# Fitting a nanobody to a strand edge and the helices beside it

The site on coenzyme PQQ synthesis protein D from Ignavibacteria poses a mixed chemical problem. A strand edge offers backbone hydrogen bonds, while the adjoining helices present aromatic rings among charged side chains. A binder has to cover the nonpolar surface without leaving polar groups buried and unpaired.

The target sequence is: MFKKNKNLSEVNYLELTPIRNYNHIEEEKNKVSVLVPRFTNKFLVKYLVPRLKSPDIKVKLDKFGSAAWLKADGNKNVQLICDELLSEFGEEINPVVERVTKFYTQLYQYQFISFKELKERK

The binder is a 124-residue nanobody (VHH) with this starting sequence: QVQLVESGGGLVQAGGSLTLSCVASGRTFSTYAMGWFRQAPGKEREFVAAISASGGSTNYADSVKGRFTISRDDAKNTVYLQMNSLKPEETAVYYCAATELLIISSQEELYEYWGQGTQVTVSS

Predicted starting complex, target first:
Amino acid sequence: MFKKNKNLSEVNYLELTPIRNYNHIEEEKNKVSVLVPRFTNKFLVKYLVPRLKSPDIKVKLDKFGSAAWLKADGNKNVQLICDELLSEFGEEINPVVERVTKFYTQLYQYQFISFKELKERK
Amino acid sequence: QVQLVESGGGLVQAGGSLTLSCVASGRTFSTYAMGWFRQAPGKEREFVAAISASGGSTNYADSVKGRFTISRDDAKNTVYLQMNSLKPEETAVYYCAATELLIISSQEELYEYWGQGTQVTVSS
């Protein structure tokens, strides 16, 4: 079961800098599967997970989602990522801002990514 | 915000073929990834196939690879599942599902909208 964050209706997503929270595998160019841990309880992780055939749920992304995932490295805001994706895929990815912003919003809600600007500072 | 209606189910003999259709109502069908899931009596719902919003990427359950083909026609707001060489164990209610996520995932929790399903019965 995937954990969810609250919706970020008050922010301009284009200015946010996404950063991945999970590992992934890339089988081919733009063929990414995100590796989501099945369990987060530290007891289950320590004693049960090593005995499982597969400790992670694999979430396959499409080619656009794969490219967007890979660009979520904490170094680029969403606007720059959209510009790069449009350059890479051309008209095929349009409407790129709508698609990518929605995708990152949902990834944030599922805790697949964080936004650098929204992290609490100590 | 999207309503999905499946059709094309029915009775077919083992080894036969059937094409399922799912018509989406609402705007922006072209931005939705689409999937097919099925639920046999007494079993949990399982993934069958998914197609990306662009139609350029697909994913199939191992049990149907080579026999089933998912496709889409954005002009008709329709996703299809061509099922060939059908087996009795593929008797189930088949559900169409949609998400705006850029996925071809088998994880049903990631699909936001669901149809009511269409019955497929494969007789031996």

Residues are numbered sequentially along each chain, not by an antibody scheme. Every structure and binding outcome described here is a computational prediction rather than a measurement. Each mutant is made from, and compared with, the best design so far.

## CDR2 beside target Asp62 and Phe64

The A53S edit adds a hydroxyl to binder Ala53, which only grazes target Asp62 and Arg99. The mutation is predicted to boost affinity for the target and is carried forward. Ser53 touches the same residues just as lightly, so the contacts do not explain the gain, although a hydroxyl may suit these charged surroundings.

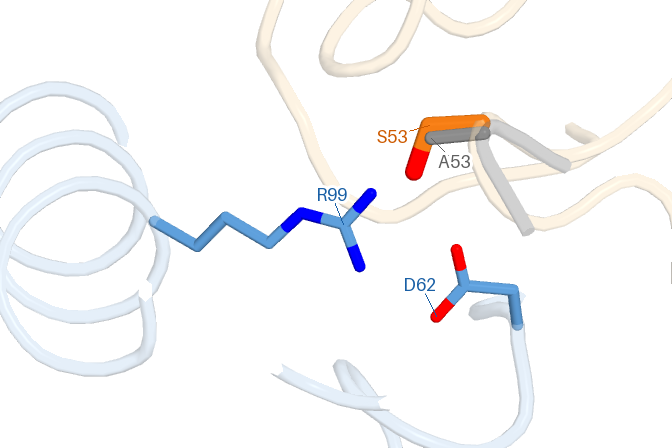
The A53S edit is shown with target Asp62 and Arg99, with the old side chain in gray, the new one in orange and target residues in blue. Dashes in these pictures mark polar contacts in a single prediction; the discussion ignores those that don't recur across predictions.

S54I places a branched hydrocarbon at binder Ser54, which rests against target Phe64. This mutant is modelled as a worse binder than the best design so far, and serine stays. Ile54 contacts target Phe64 and Arg99, but binder Ser57 loses its packing against target Asp62. The added bulk may push the neighbouring part of the loop out of place.

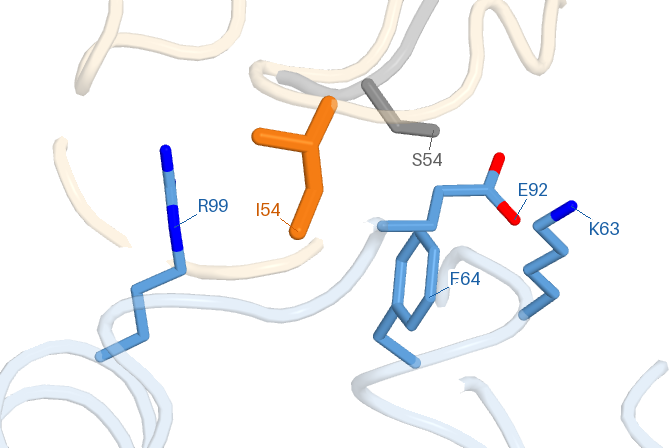
The S54I edit is shown with target Lys63, Phe64, Glu92 and Arg99.

## CDR3 against the helix around target Gln106

Binder Leu101 lies against target Phe103, Gln106 and Tyr110, and its backbone hydrogen-bonds to Gln106. L101M is expected to make the binder superior to the best design so far, and it is kept. Met101 retains the hydrogen bond and the contacts with Gln106 and Tyr110 but leaves Phe103, while binder Ser53 gains a hydrogen bond to target Arg99. The flexible, unbranched methionine perhaps lets both loops settle more favorably.

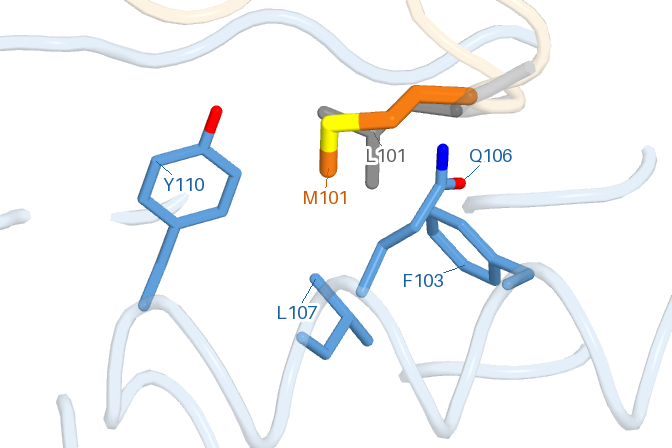
The L101M edit is shown with target Phe103, Gln106, Leu107 and Tyr110.

## The strand around target Val59 and Lys60

S105M lengthens binder Ser105, a CDR3 residue that just brushes target Val59 and Lys60. The computed verdict is greatly reduced binding, and the edit is dropped. The mutant cannot be placed reliably on the target, leaving no new contacts to interpret. There may be little room for a long side chain so close to the strand.

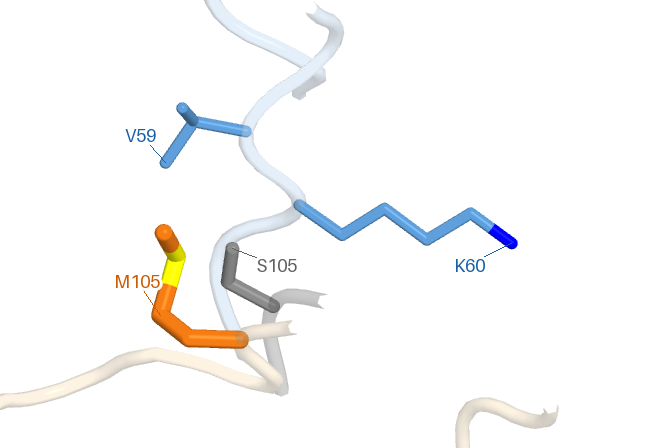
The S105M edit is shown with target Val59 and Lys60.

S105W puts an indole ring on the same lightly contacting serine position. It is predicted to hurt binding severely and is not kept. Again no trustworthy bound arrangement emerges. Since a flexible chain and a rigid ring fare alike, size is the likely obstacle.

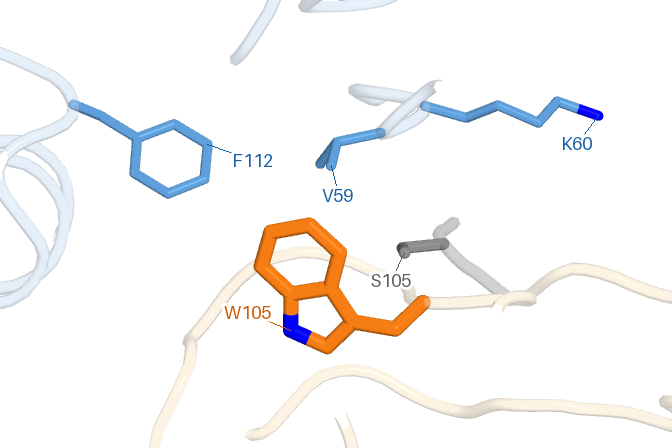
The S105W edit is shown with target Val59, Lys60 and Phe112.

S105P replaces that serine, beside target Val59 and Lys60, with a compact ring that constrains the backbone. Modelled binding worsens, though less than with the bulky residues, and Ser105 remains. Pro105 still skims both target residues. Binder Ile103 gains contact with target Leu61 and binder Gln107 bonds to the backbone of target Lys58, but binder Asn59 loses its hydrogen bond to target Lys60. The position seems to need backbone freedom as well as small size.

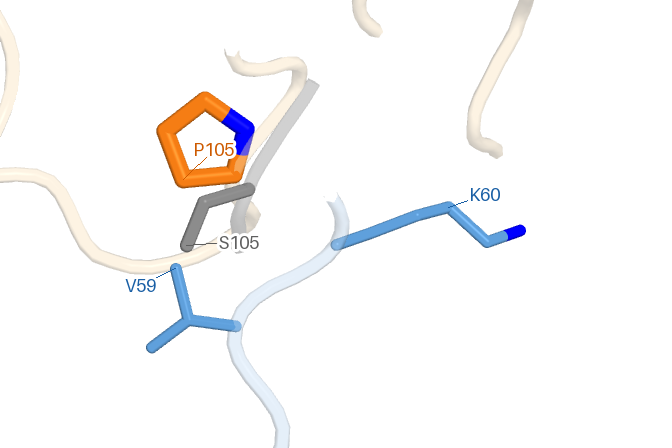
The S105P edit is shown with target Val59 and Lys60.

N59D introduces a negative charge at binder Asn59 in CDR2, which both hydrogen-bonds to target Lys60 and packs against it. The mutation compromises predicted affinity and is discarded. Asp59 forms a salt bridge with Lys60, and binder Glu109 gains contact with target Met1, but neither Asp59 nor binder Ile104 packs against the lysine. An ion pair may not repay the lost packing and the cost of stripping water from a carboxylate.

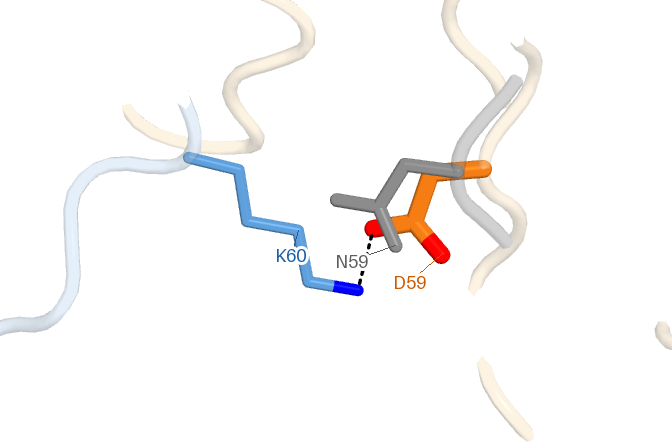
The N59D edit is shown with target Lys60.

I103Y alters binder Ile103, which has only glancing contact with the target from Val59 to Asp62. The mutant is predicted to bind far worse than the best design so far, so isoleucine stays. Tyr103 packs against target Leu61 and Phe103 and hydrogen-bonds to target Gln106. Meanwhile, binder Met101 trades target Tyr110 for Phe103, and binder Asn59 loses its bond to target Lys60. The ring probably wins its own contacts by disturbing the fit around it.

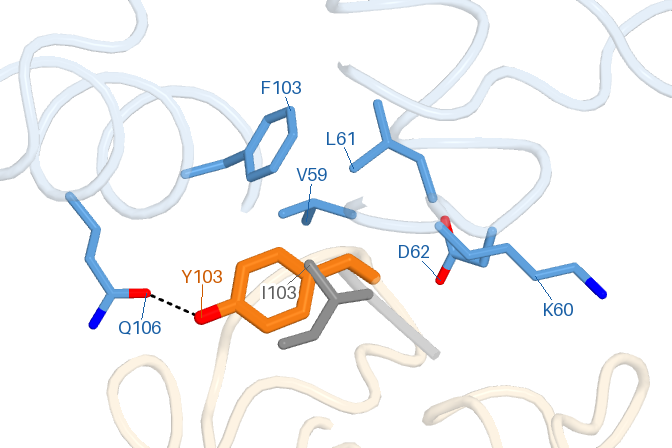
The I103Y edit is shown with target Val59, Lys60, Leu61, Asp62, Phe103 and Gln106.

L110V shortens binder Leu110, which sits against target Val59 and Tyr110. The edit is expected to leave the binder far inferior to the best design so far and is not adopted. The resulting complex is too uncertain to assign contacts. Valine may be too short to span this nonpolar patch.

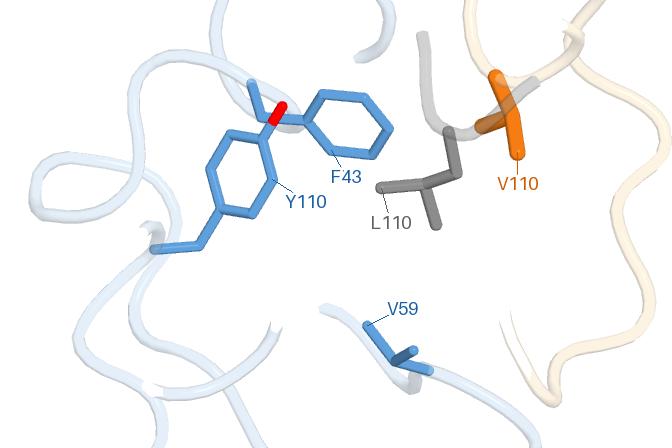
The L110V edit is shown with target Phe43, Val59 and Tyr110.

## The pocket between target Phe64 and Phe103

Binder Leu102 makes a backbone-to-backbone hydrogen bond with target Asp62 and nestles against target Phe64, Gly65 and Phe103. L102I moves its branch point next to the backbone. The predicted result is sharply reduced binding, and the edit is dropped. No dependable binding geometry is found. Because the two isomers are similar in size and hydrophobicity, shape is the likely cause.

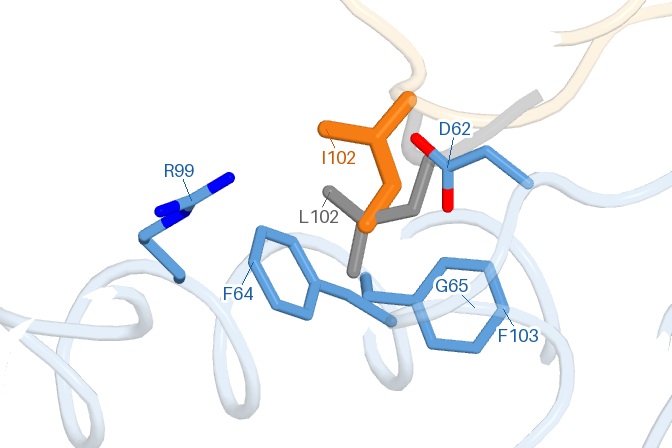
The L102I edit is shown with target Asp62, Phe64, Gly65, Arg99 and Phe103.

L102P removes the backbone NH from the same leucine position, where the binder pairs with target Asp62. It greatly weakens modelled binding and is not kept. The nanobody shifts, and Pro102 meets target Phe103 and Leu107 without the Asp62 bond. Binder Ser57 now bonds to the backbone of target Lys63 and binder Met101 reaches target Phe112, but binder Ser53 and Asn59 lose their holds on target Arg99 and Lys60. Proline's inability to donate a hydrogen bond plausibly unseats the loop.

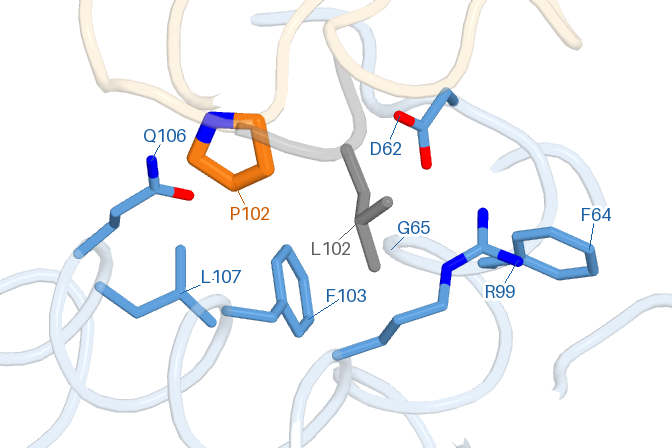
The L102P edit is shown with target Asp62, Phe64, Gly65, Arg99, Phe103, Gln106 and Leu107.

L102N substitutes a polar amide of similar shape for the leucine between target Phe64 and Phe103. Computed binding worsens steeply, and the mutant is set aside. Asn102 keeps the backbone bond, adds another hydrogen bond to target Asp62, and packs against Asp62 and Phe103. Contact with target Phe64 and Gly65 disappears, as do the hydrogen bonds from binder Ser53 and Asn59. An extra polar bond apparently cannot replace hydrophobic filling.

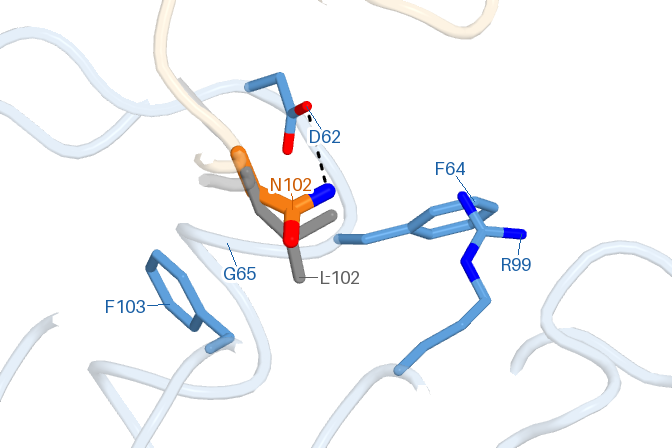
The L102N edit is shown with target Asp62, Phe64, Gly65, Arg99 and Phe103.

L102F sets an aromatic ring where the leucine meets target Phe64, Gly65 and Phe103. The mutation raises predicted affinity and is carried forward. Phe102 preserves those contacts and the Asp62 backbone bond while also reaching target Arg99 and Val100. Binder Thr31 and Met101 gain packing against target Arg99 and Phe103, respectively, and binder Glu109 bonds to the backbone of target Met1. Phenylalanine likely fills the pocket more fully while sharing leucine's useful traits: a nonpolar side chain, a backbone NH and no branch at the beta carbon.

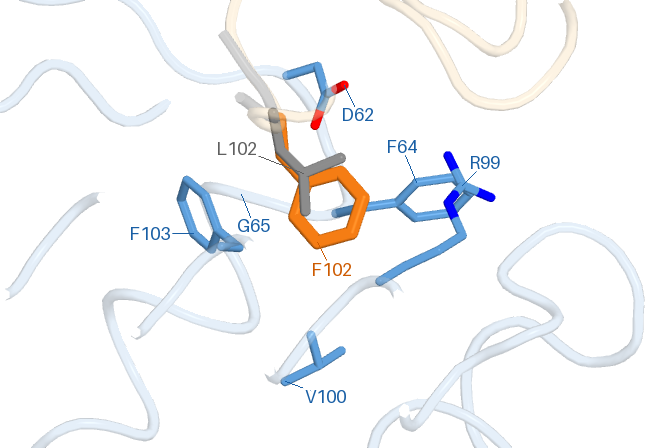
The L102F edit is shown with target Asp62, Phe64, Gly65, Arg99, Val100 and Phe103.

## The CDR2 flank and the patch around target Phe2

S54G removes the side chain of binder Ser54, which now only skims target Lys63 and Glu92. The mutant is predicted to bind about as well as the best design so far, which stays unchanged. Gly54 has no persistent target contact. The serine seems to contribute little here, which suggests that isoleucine's earlier penalty comes from added bulk.

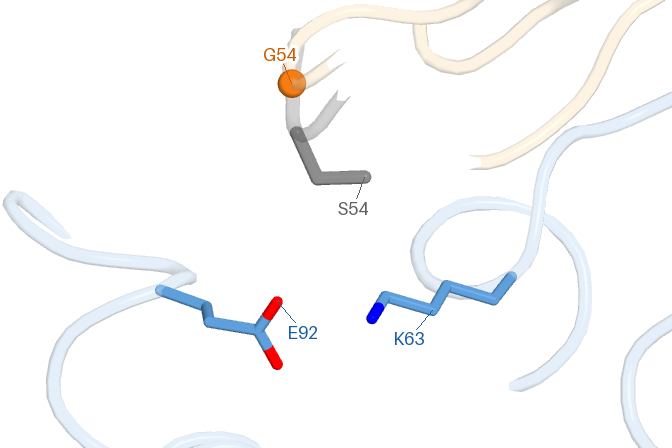
The S54G edit is shown with target Lys63 and Glu92.

E109K reverses the charge of binder Glu109, which bonds to the backbone of target Met1, leans on target Phe2 and uses its own backbone to bond to target Tyr110. Expected binding is on par with the best design so far, and glutamate is retained. Lys109 keeps only the Tyr110 bond, implying that the side-chain contacts are dispensable.

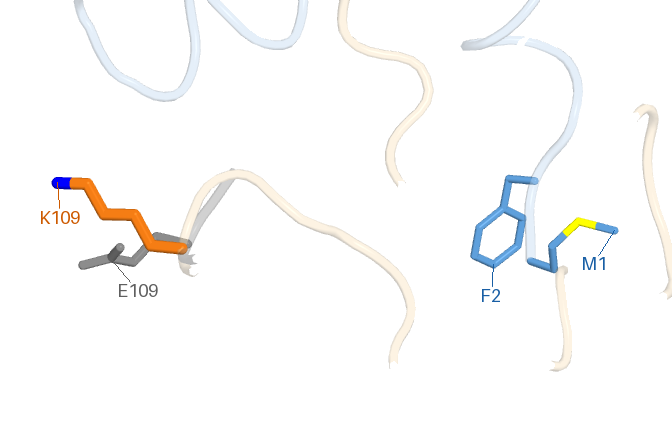
The E109K edit is shown with target Met1 and Phe2.

N59K brings a positive charge to binder Asn59, which at this stage packs against target Lys60. The modelled verdict is reduced binding, so asparagine stays. Lys59 makes no lasting contact, and packing against target Asp62 passes from binder Ser52 to binder Ile104. Repulsion between the lysines may contribute, but with aspartate also disfavored, the fit of the neutral amide seems to matter more than charge.

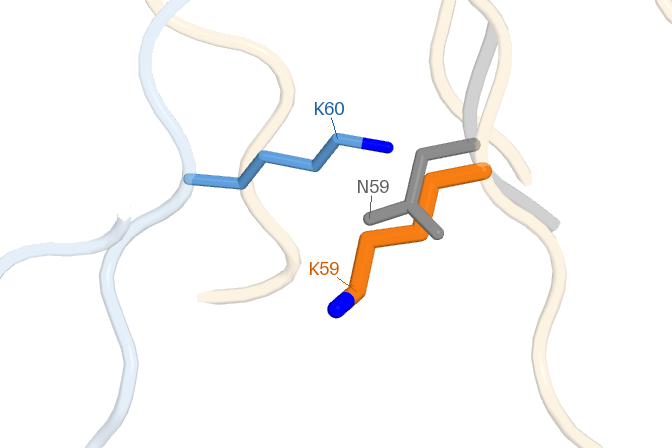
The N59K edit is shown with target Lys60.

L110W enlarges binder Leu110, now in contact with target Phe2, Val59 and Tyr110. It leaves predicted binding essentially unchanged and is not adopted. Trp110 keeps these contacts and adds target Leu107 and Phe112, while binder Gln107 bonds to the backbone of target Lys58. However, hydrogen bonds from binder Glu109 to target Tyr110 and from binder Glu112 to target Gln106 are lost. Gains and losses may cancel, and the patch appears to tolerate extra bulk better than shortening.

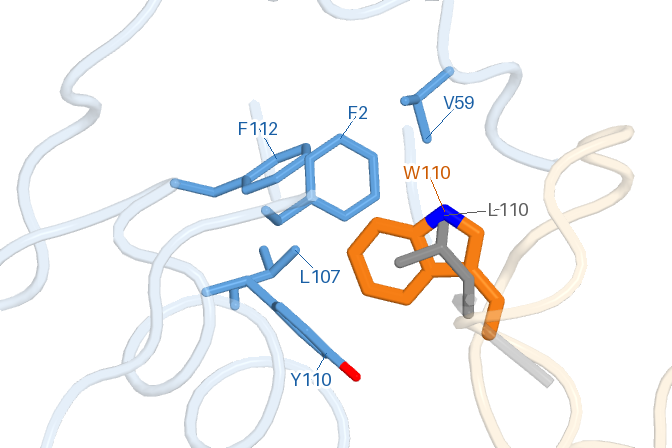
The L110W edit is shown with target Phe2, Val59, Leu107, Tyr110 and Phe112.

E109R places a guanidinium group at binder Glu109, the partner of target Met1, Phe2 and Tyr110. Computed binding holds, and glutamate again stays. Like lysine, Arg109 retains only its backbone bond to Tyr110, an interaction that probably depends little on the side chain.

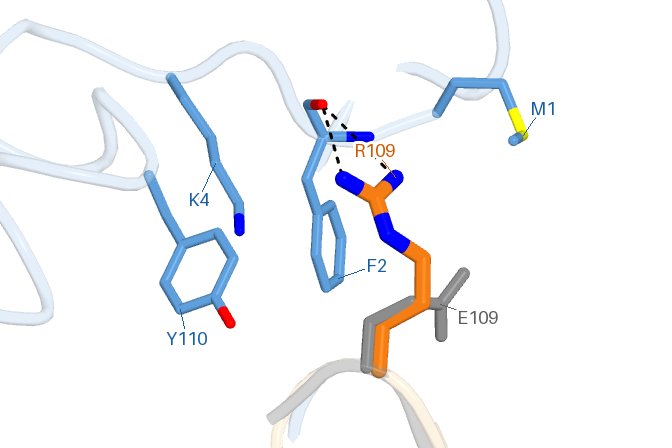
The E109R edit is shown with target Met1, Phe2, Lys4 and Tyr110.

## The interface as a whole

The best design overall combines A53S, L101M and L102F, and it is predicted to bind far better than the starting nanobody, with a confidently modelled interface.

Its sequence is: QVQLVESGGGLVQAGGSLTLSCVASGRTFSTYAMGWFRQAPGKEREFVAAISSSGGSTNYADSVKGRFTISRDDAKNTVYLQMNSLKPEETAVYYCAATEMFIISSQEELYEYWGQGTQVTVSS

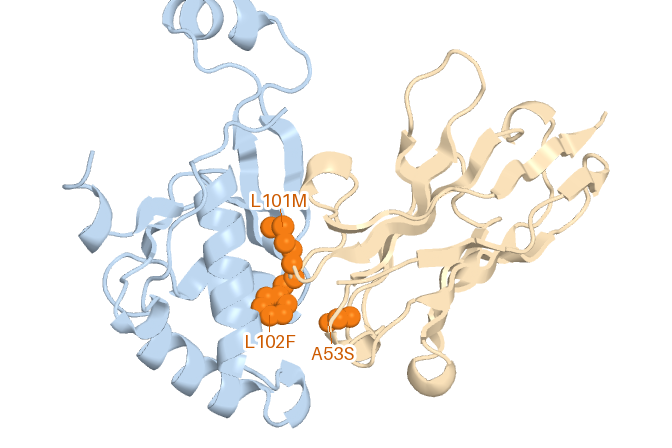
The whole final complex is shown with the target in pale blue, the binder in pale orange and the side chains that differ from the start as orange spheres.

The predictions favor a binder whose CDR3 pairs backbone to backbone with the target, position 102 with target Asp62 and position 104 with target Lys60. Binder position 102 does best with phenylalanine filling the pocket between target Phe64 and Phe103. Methionine suits binder position 101, and position 110 appears to need a hydrophobe with at least leucine's reach. In CDR2, neutral polar residues are favored: Ser53 by target Arg99 and Asn59 by target Lys60. Binder position 109 accepts either charge.

In the binder, the predictions argue against beta branching, proline or a polar amide at 102, bulk or proline at 105, tyrosine at 103, valine at 110, isoleucine at 54 and either charge at 59. They favor added contacts chiefly where the existing backbone pairing and neighbouring interactions survive.